Replacements in an antibody Fv directed at a DUF3846 domain-containing protein

Target, a DUF3846 domain-containing protein (possibly a single domain of it): MATLIKTDGSKLEIQPQNGLDFQLDELQKFVDGYIDIINLHNGDILVINDNGKDFYPVNHRATEIAHTNNAIFLFDYIAGDVVLCEDKEVQ

Starting Fv, numbered sequentially along each chain: VH: EVQLVESGAEVKKPGSSVKVSCKASGYTFNKYNMHWVRQAPGQGLEWMGGILPIYDGTYYAQKFQGRVTITADESTSTAYMELSSLRSEDTAVYYCARRDSPDDHGMDVWGQGTTVTVSS VL: QSALTQPASVSGSLGQSVTISCTGTSSDVGRKNYFSWYQQHPGKAPNLMIYETTRASGVSNRFSGSKSGNTASLTISGLQAEDEADYYCSSLNDKDPPVFGGGTKLTVL

A model of the two together, with the target as the first chain:
């Protein structure tokens, strides 16, 4: 069970098409580009667009989650739509 | 060309406040960190606090918590640092410095510095 | 890092090399401690020289940075008179805000 966190603050429940883990092309569609992984250190990850800051507005919810988990540098931020999932749900 | 231009020198009495401005040009203001660093005469650099305007995040050094307020006005591309309850020990040069948020961990552009003198 | 330790002064002769160390008090395998180095001539604002091991734009290749654990080092080779300045390290991580070391005065003999 995973969550698509959009830049407008909305959240959508999503699942891998195969029922187990997300494939790279699925994740790339969700974030609209190439991905990067932020480890939340609690068994969860954020899948982000690795160029999101160049193309998309700030994702306030994802940025707050990352800071709460000490997962990004202070004064850093996440932009674009983000997938929140367990680390085992990504190959 | 990226530039940071600070407000002019100030002479203040103990117990008063000072507000230093830092006008930015040549880049997308709200996507970069703005930090405030001071330097007392003959002393080292001391980080005071910073702001990331796009996220509206502010952080302060513990030493200044409660006395410093850092703000930004995106419409004028200007950051502000206000220090209250001034003491003689606050006599220093106050710098603003930009930090590139996307890719690096350094303060790559600095203002010219604002001299604040606190004397009775 | 809550504090950074640098030597108060270092010296070297023209054409030689010097290394300035910067040691933090907090190191955690899971933390991304990032270091940067600044040069400051008298009466001037600081100037970014190195972030991690990368030279800032326009910085001579005589300057290099390295990192091992919670210690960063700035090495200046082929010392020139204009290298005489104060040098500061700074660190940042995912929890601790920026902090500066106490500074190192480099004297070129």
């Amino acid at each position: 069970m995973a969550t698509l966190i959009k830049t407008d603050g909305s959240k959508l429940e999503i699942q891998p098409q195969n029922g187990l883990d997300f494939q790279l092309d699925e994740l790339q569609k969700f974030v609209d580009g190439y991905i990067d992984i932020i480890n939340l250190h609690n068994g969860d990850i954020l899948v982000i667009n690795d160029n999101g800051k160049d193309f998309y507005p700030v994702n306030h919810r994802a940025t707050e989650i990352a800071h709460t988990n000490n997962a990004i540098f202070l004064f850093d931020y996440i932009a674009g739509d983000v997938v929140l999932c367990e680390d085992k749900e990504v190959q | 060309e990226v530039q940071l231009v600070e407000s002019g020198a100030e002479v203040k009495k103990p117990g008063s406040s000072v507000k230093v401005s830092c006008k930015a040009s040549g880049y997308t203001f709200n996507k970069y960190n703005m930090h405030w660093v001071r330097q007392a005469p003959g002393q080292g650099l001391e980080w005071m606090g910073g702001i990331l305007p796009i996220y509206d995040g502010t952080y302060y050094a513990q030493k200044f918590q409660g006395r410093v307020t850092i703000t930004a006005d995106e419409s004028t591309s200007t950051a502000y640092m206000e220090l209250s309850s001034l003491r003689s020990e606050d006599t220093a040069v106050y710098y603003c410095a930009r930090r590139d948020s996307p890719d690096d961990h350094g303060m790559d552009v600095w203002g010219q510095g604002t001299t604040v003198t606190v004397s009775s | 890092q809550s504090a950074l330790t640098q030597p108060a002064s270092v010296s070297g002769s023209l054409g030689q090399s010097v290394t300035i160390s910067c040691t933090g008090t907090s190191s955690d395998v899971g933390r991304k401690n990032y270091f940067s180095w600044y040069q400051q001539h008298p009466g001037k604002a600081p100037n970014l020289m190195i972030y991690e091991t990368t030279r800032a734009s326009g910085v001579s290749n005589r300057f290099s940075g390295s990192k091992s654990g919670n210690t960063a080092s700035l090495t200046i080779s082929g010392l020139q008179a204009e290298d005489e300045a104060d040098y500061y390290c700074s660190s940042l991580n995912d929890k601790d805000p920026p902090v500066f070391g106490g500074g190192t005065k480099l004297t070129v003999l």

All structures and binding outcomes described here were predicted by computation, and none was measured.

The first variant combined heavy I51Y in CDR-H2 with light K95F in CDR-L3. Neither original residue had assignable contacts, because the starting Fv could not be placed reliably on the target. Computed binding went down. The placement remained uncertain, and the effects of the two aromatic side chains could not be separated.

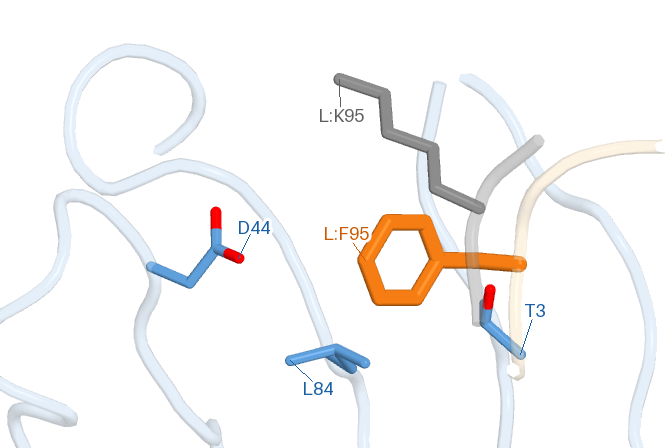
Light K95F near target T3, D44 and L84, with the old binder laid onto the new pose, the old side chain in gray, the new one in orange and target residues in blue. Each close-up shows one of several predicted models, with close polar atoms joined by dashes; the discussion ignores those that don't recur across predictions.

Heavy Y59F removed the hydroxyl from a CDR-H2 tyrosine whose partners were likewise unknown. Computed binding was essentially unchanged, and no definite binding mode emerged.

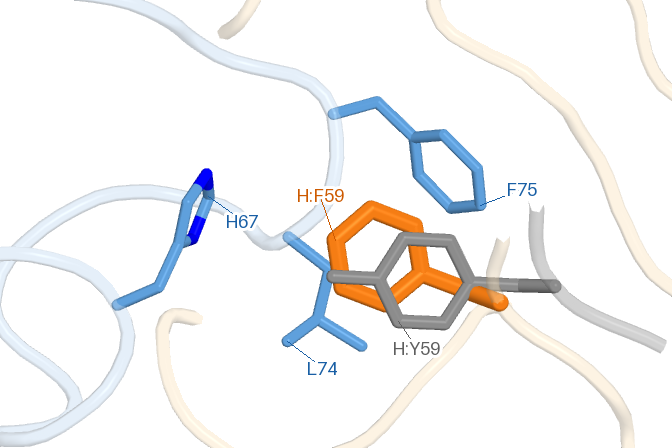
Heavy Y59F with target H67, L74 and F75.

Light K32E reversed a charge in CDR-L1, at another residue without defined contacts. The modelled interface neither improved nor deteriorated, and the orientation of the Fv stayed unresolved.

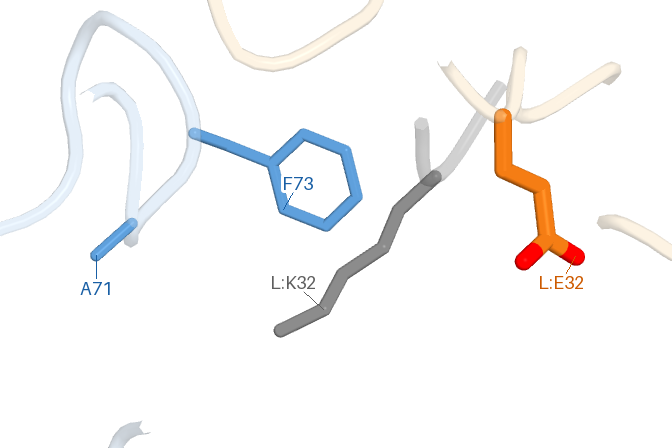
Light K32E with target A71 and F73.

Heavy I54L moved the branch point of an aliphatic CDR-H2 side chain that had no established partner. Computed binding went down. With neither complex reliably modelled, no structural reason could be given.

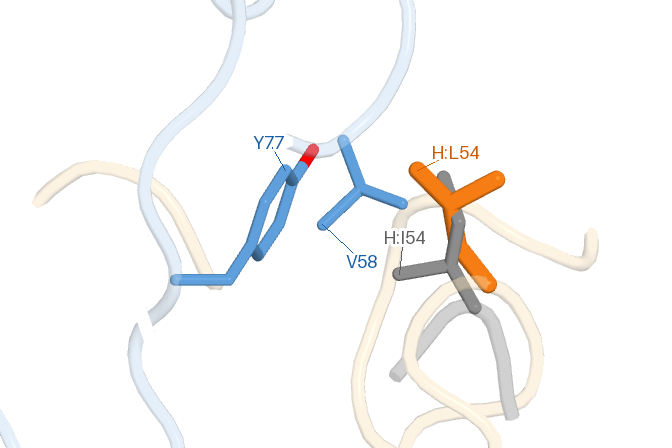
Heavy I54L with target V58 and Y77.

Light D96N neutralized a CDR-L3 aspartate whose contacts were undetermined. This left computed binding about where it had been and did not settle the placement.

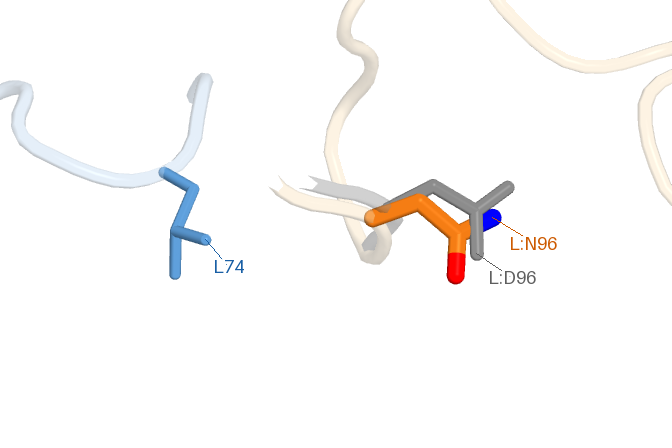
Light D96N with target L74.

Heavy I51W put a bulky indole in place of the CDR-H2 isoleucine, which still had no assignable contacts. The modelled interface deteriorated. The geometry was too uncertain to show why.

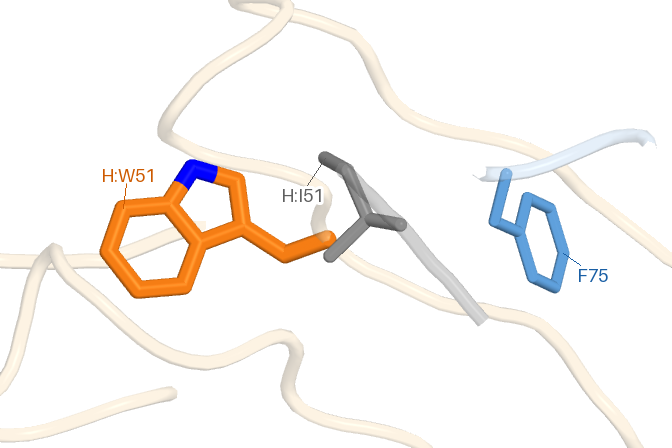
Heavy I51W with target F75.

Heavy H105K exchanged a CDR-H3 histidine with no known partner for a flexible, positively charged residue. Computed binding held level. The binding mode was still undefined, and the starting Fv remained the running best.

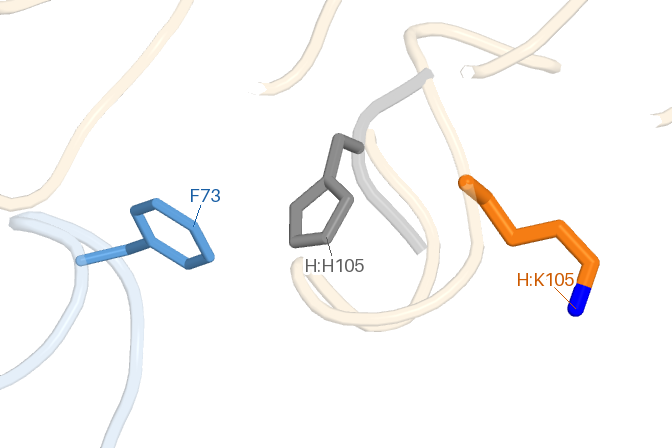
Heavy H105K with target F73.

Light D94V replaced a CDR-L3 aspartate, also without defined contacts, with a small hydrophobic residue. The modelled interface improved, and this variant became the running best. The Fv now took up a well-defined position, with light V94 resting against the target loop residues N70, I72 and F73. Valine probably suited this largely nonpolar patch better than a carboxylate, which is costly to remove from water.

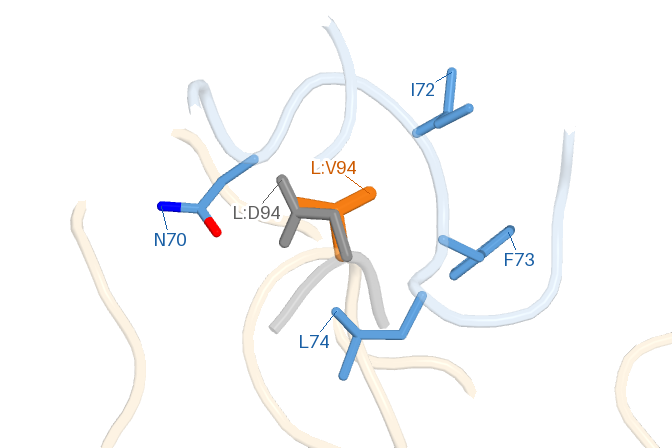
Light D94V with target N70, I72, F73 and L74.

Heavy I54F enlarged a residue that lay against target V58 and Y77 in the running best. Computed binding went down sharply, and the replacement was dropped. The Fv could no longer be placed reliably, suggesting that the ring did not fit the space occupied by isoleucine. Since leucine had also fared worse in the starting Fv, shape may have mattered here as well as size.

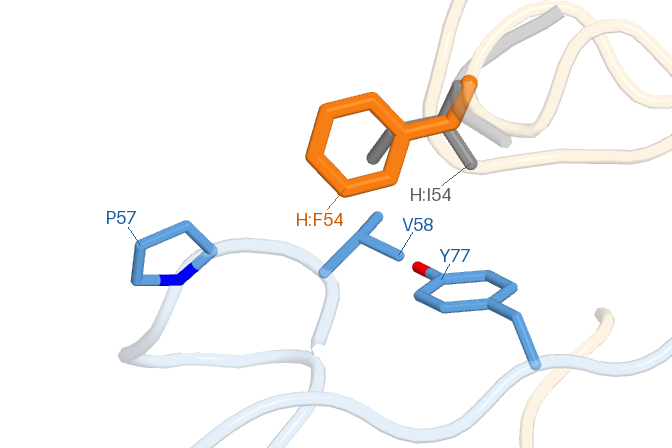
Heavy I54F with target P57, V58 and Y77.

The next variant paired heavy Y55L in CDR-H2 with light R31F in CDR-L1. The tyrosine had contacted the helical target residues H60, T63 and H67, whereas the arginine had only grazed target N70. Computed binding went up, and both replacements were carried forward. Heavy L55 kept target T63 and exchanged the histidines for Y77, while light F31 made fuller contact with target N70. Better nonpolar packing at either site could have accounted for the gain, but neither replacement was tested alone.

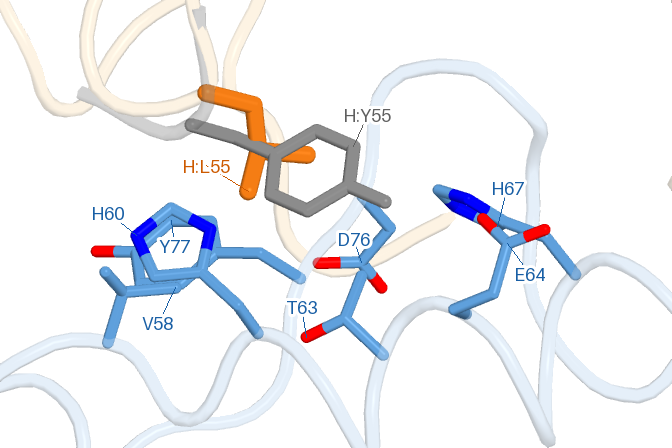
Heavy Y55L with target V58, H60, T63, H67 and Y77 among the residues drawn.

Heavy K31F in CDR-H1 was made together with heavy Y59L. The lysine had hydrogen-bonded to the backbone of target K53, and the tyrosine had lain against target L74 and F75. The modelled interface deteriorated, and neither replacement was kept. Heavy F31 only brushed target Y77, while heavy L59 retained both partners of the tyrosine. Loss of the hydrogen bond was a plausible cause, although the smaller side chain at heavy position 59 may have contributed.

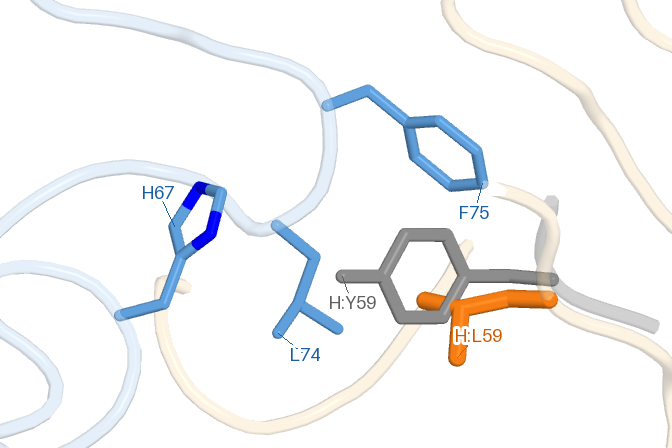
Heavy Y59L with target H67, L74 and F75.

Light N93G removed a CDR-L3 side chain at a position in marginal contact with target F73. Computed binding went down, so the asparagine stayed. The glycine made faint contact with target F73 and L74. Elsewhere, heavy P102 met target K53 and light K95 met target N70, but heavy L52 lost target D76. Glycine may have loosened the loop bearing light V94 and shifted the fit, though these mixed changes gave no clear explanation.

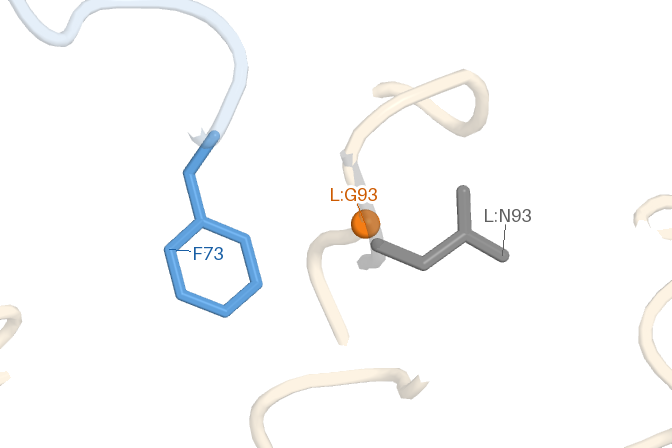
Light N93G with target F73.

Heavy G50R and heavy I51F altered adjacent CDR-H2 residues, each of which had only skimmed target F75. The modelled interface deteriorated, and the pair was discarded. Heavy R50 hydrogen-bonded to the backbone of target L74 and lay against F75, while heavy F51 found no stable partner. Target F75 gained contact with heavy R99 and light L92 but lost heavy H35 and W47, and heavy L52 parted from target D76. The added bulk probably rearranged the pocket around target F75 at a cost that the new hydrogen bond did not repay, but neither replacement could be singled out.

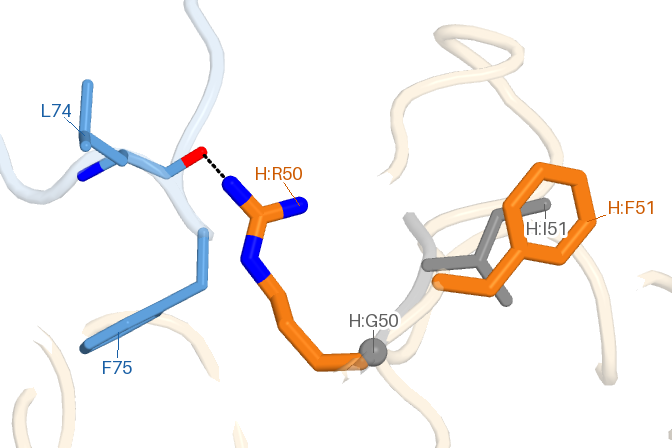
Heavy G50R and heavy I51F with target L74 and F75.

Light K95F was then made alone, at a lysine that lightly touched target N70 and L74. Computed binding went down, leaving the running best in place. The phenylalanine made the same slight contacts, and heavy P102 gained one with target K53. The contacts did not explain the decline, although a hydrophobic ring with little to bury against may have been a poor exchange for a readily solvated lysine.

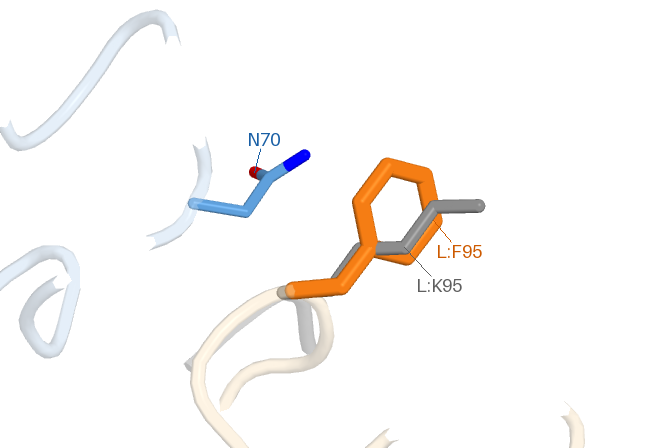
Light K95F with target N70.

Heavy N33S shortened a CDR-H1 residue that both lay against target F75 and hydrogen-bonded to its backbone. The modelled interface improved greatly, making this variant the running best. Serine kept the contact with target F75 without the hydrogen bond, and light P97 came to rest against target L74. The smaller side chain probably let the target loop seat more snugly between the heavy and light chains, outweighing the lost bond.

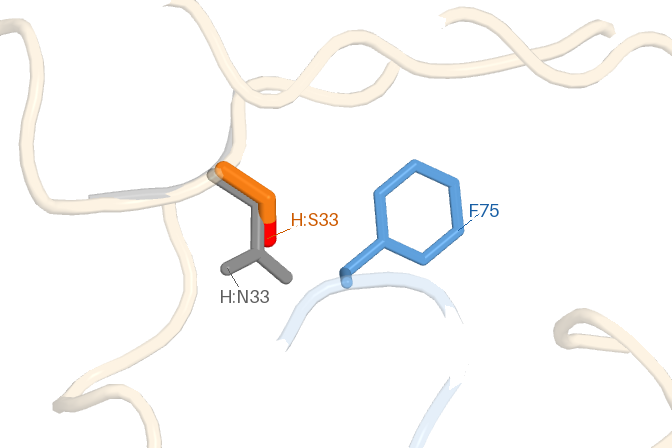
Heavy N33S with target F75.

Light D96N was tried again, now at an aspartate in glancing contact with target L74. Computed binding showed no appreciable change, and the replacement was not retained. Asparagine touched target L74 just as lightly. Together with the earlier result, this suggested that the charge mattered little at this peripheral position.

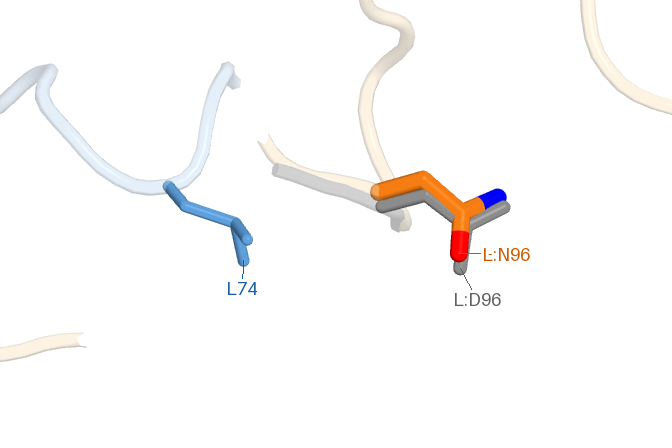
Light D96N with target L74.

Heavy P102K in CDR-H3 was combined with light Y34I in CDR-L1. The proline had made slight contact with target K53 and D76, and the tyrosine had rested against target F73. The modelled interface was about as good as before, and neither replacement was kept. Heavy K102 lay along target K53 and formed a salt bridge with target D54, heavy S101 gained a backbone hydrogen bond to target K53, and light I34 still contacted target F73. The new polar interactions may have added little in competition with water, or been offset by losing the rigid proline or the aromatic ring.

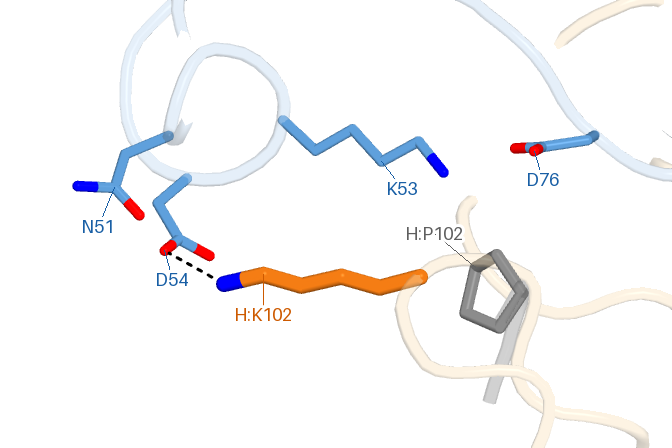
Heavy P102K with target N51, K53, D54 and D76.

The best design overall carried heavy N33S, heavy Y55L, light R31F and light D94V. Its computed binding was far above that of the starting Fv, and its interface was predicted with confidence.

Final Fv: VH: EVQLVESGAEVKKPGSSVKVSCKASGYTFNKYSMHWVRQAPGQGLEWMGGILPILDGTYYAQKFQGRVTITADESTSTAYMELSSLRSEDTAVYYCARRDSPDDHGMDVWGQGTTVTVSS VL: QSALTQPASVSGSLGQSVTISCTGTSSDVGFKNYFSWYQQHPGKAPNLMIYETTRASGVSNRFSGSKSGNTASLTISGLQAEDEADYYCSSLNVKDPPVFGGGTKLTVL

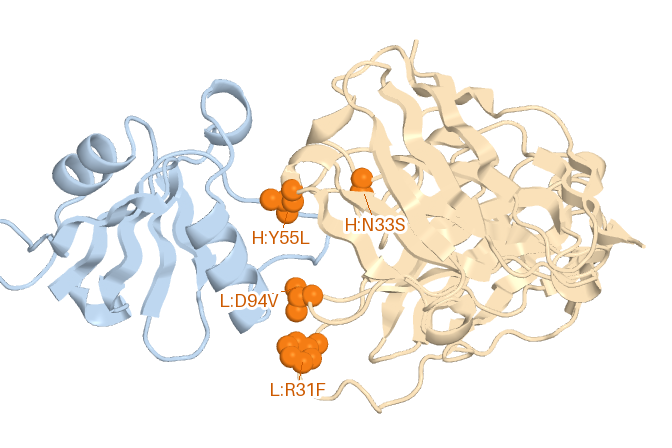
The whole final complex, with the target in pale blue, the binder in pale orange and the side chains that differ from the start as orange spheres.

Taken together, the predictions favored a mostly nonpolar surface fitted around the target loop from N70 to Y77. Target F75 was surrounded by heavy S33, H35, W47, L52 and Y59, and a small serine at heavy position 33 was much preferred to a hydrogen-bonding asparagine. Heavy Y59 and light P97 covered target L74, while light Y34, L92 and V94 gathered around target F73, with a compact hydrophobic residue favored over an acid at light position 94. The aliphatic heavy L52, I54 and L55 met target Y77, and isoleucine was the best residue tried at heavy position 54. Heavy L55 and the aromatic light F31, beside target N70, were supported only as a pair. Heavy K31 supplied a hydrogen-bond donor to the backbone of target K53.

The predictions disfavored leucine and especially phenylalanine at heavy position 54, glycine at light position 93, phenylalanine at light position 95, and the joint replacement of heavy K31 and Y59. Every variant with an aromatic residue at heavy position 51 also fared worse, including the one with arginine at heavy position 50. Variants that added hydrogen bonds or a salt bridge brought no net gain in predicted binding, which appeared to depend more on side chains sized to fit the target's hydrophobic loop without crowding it.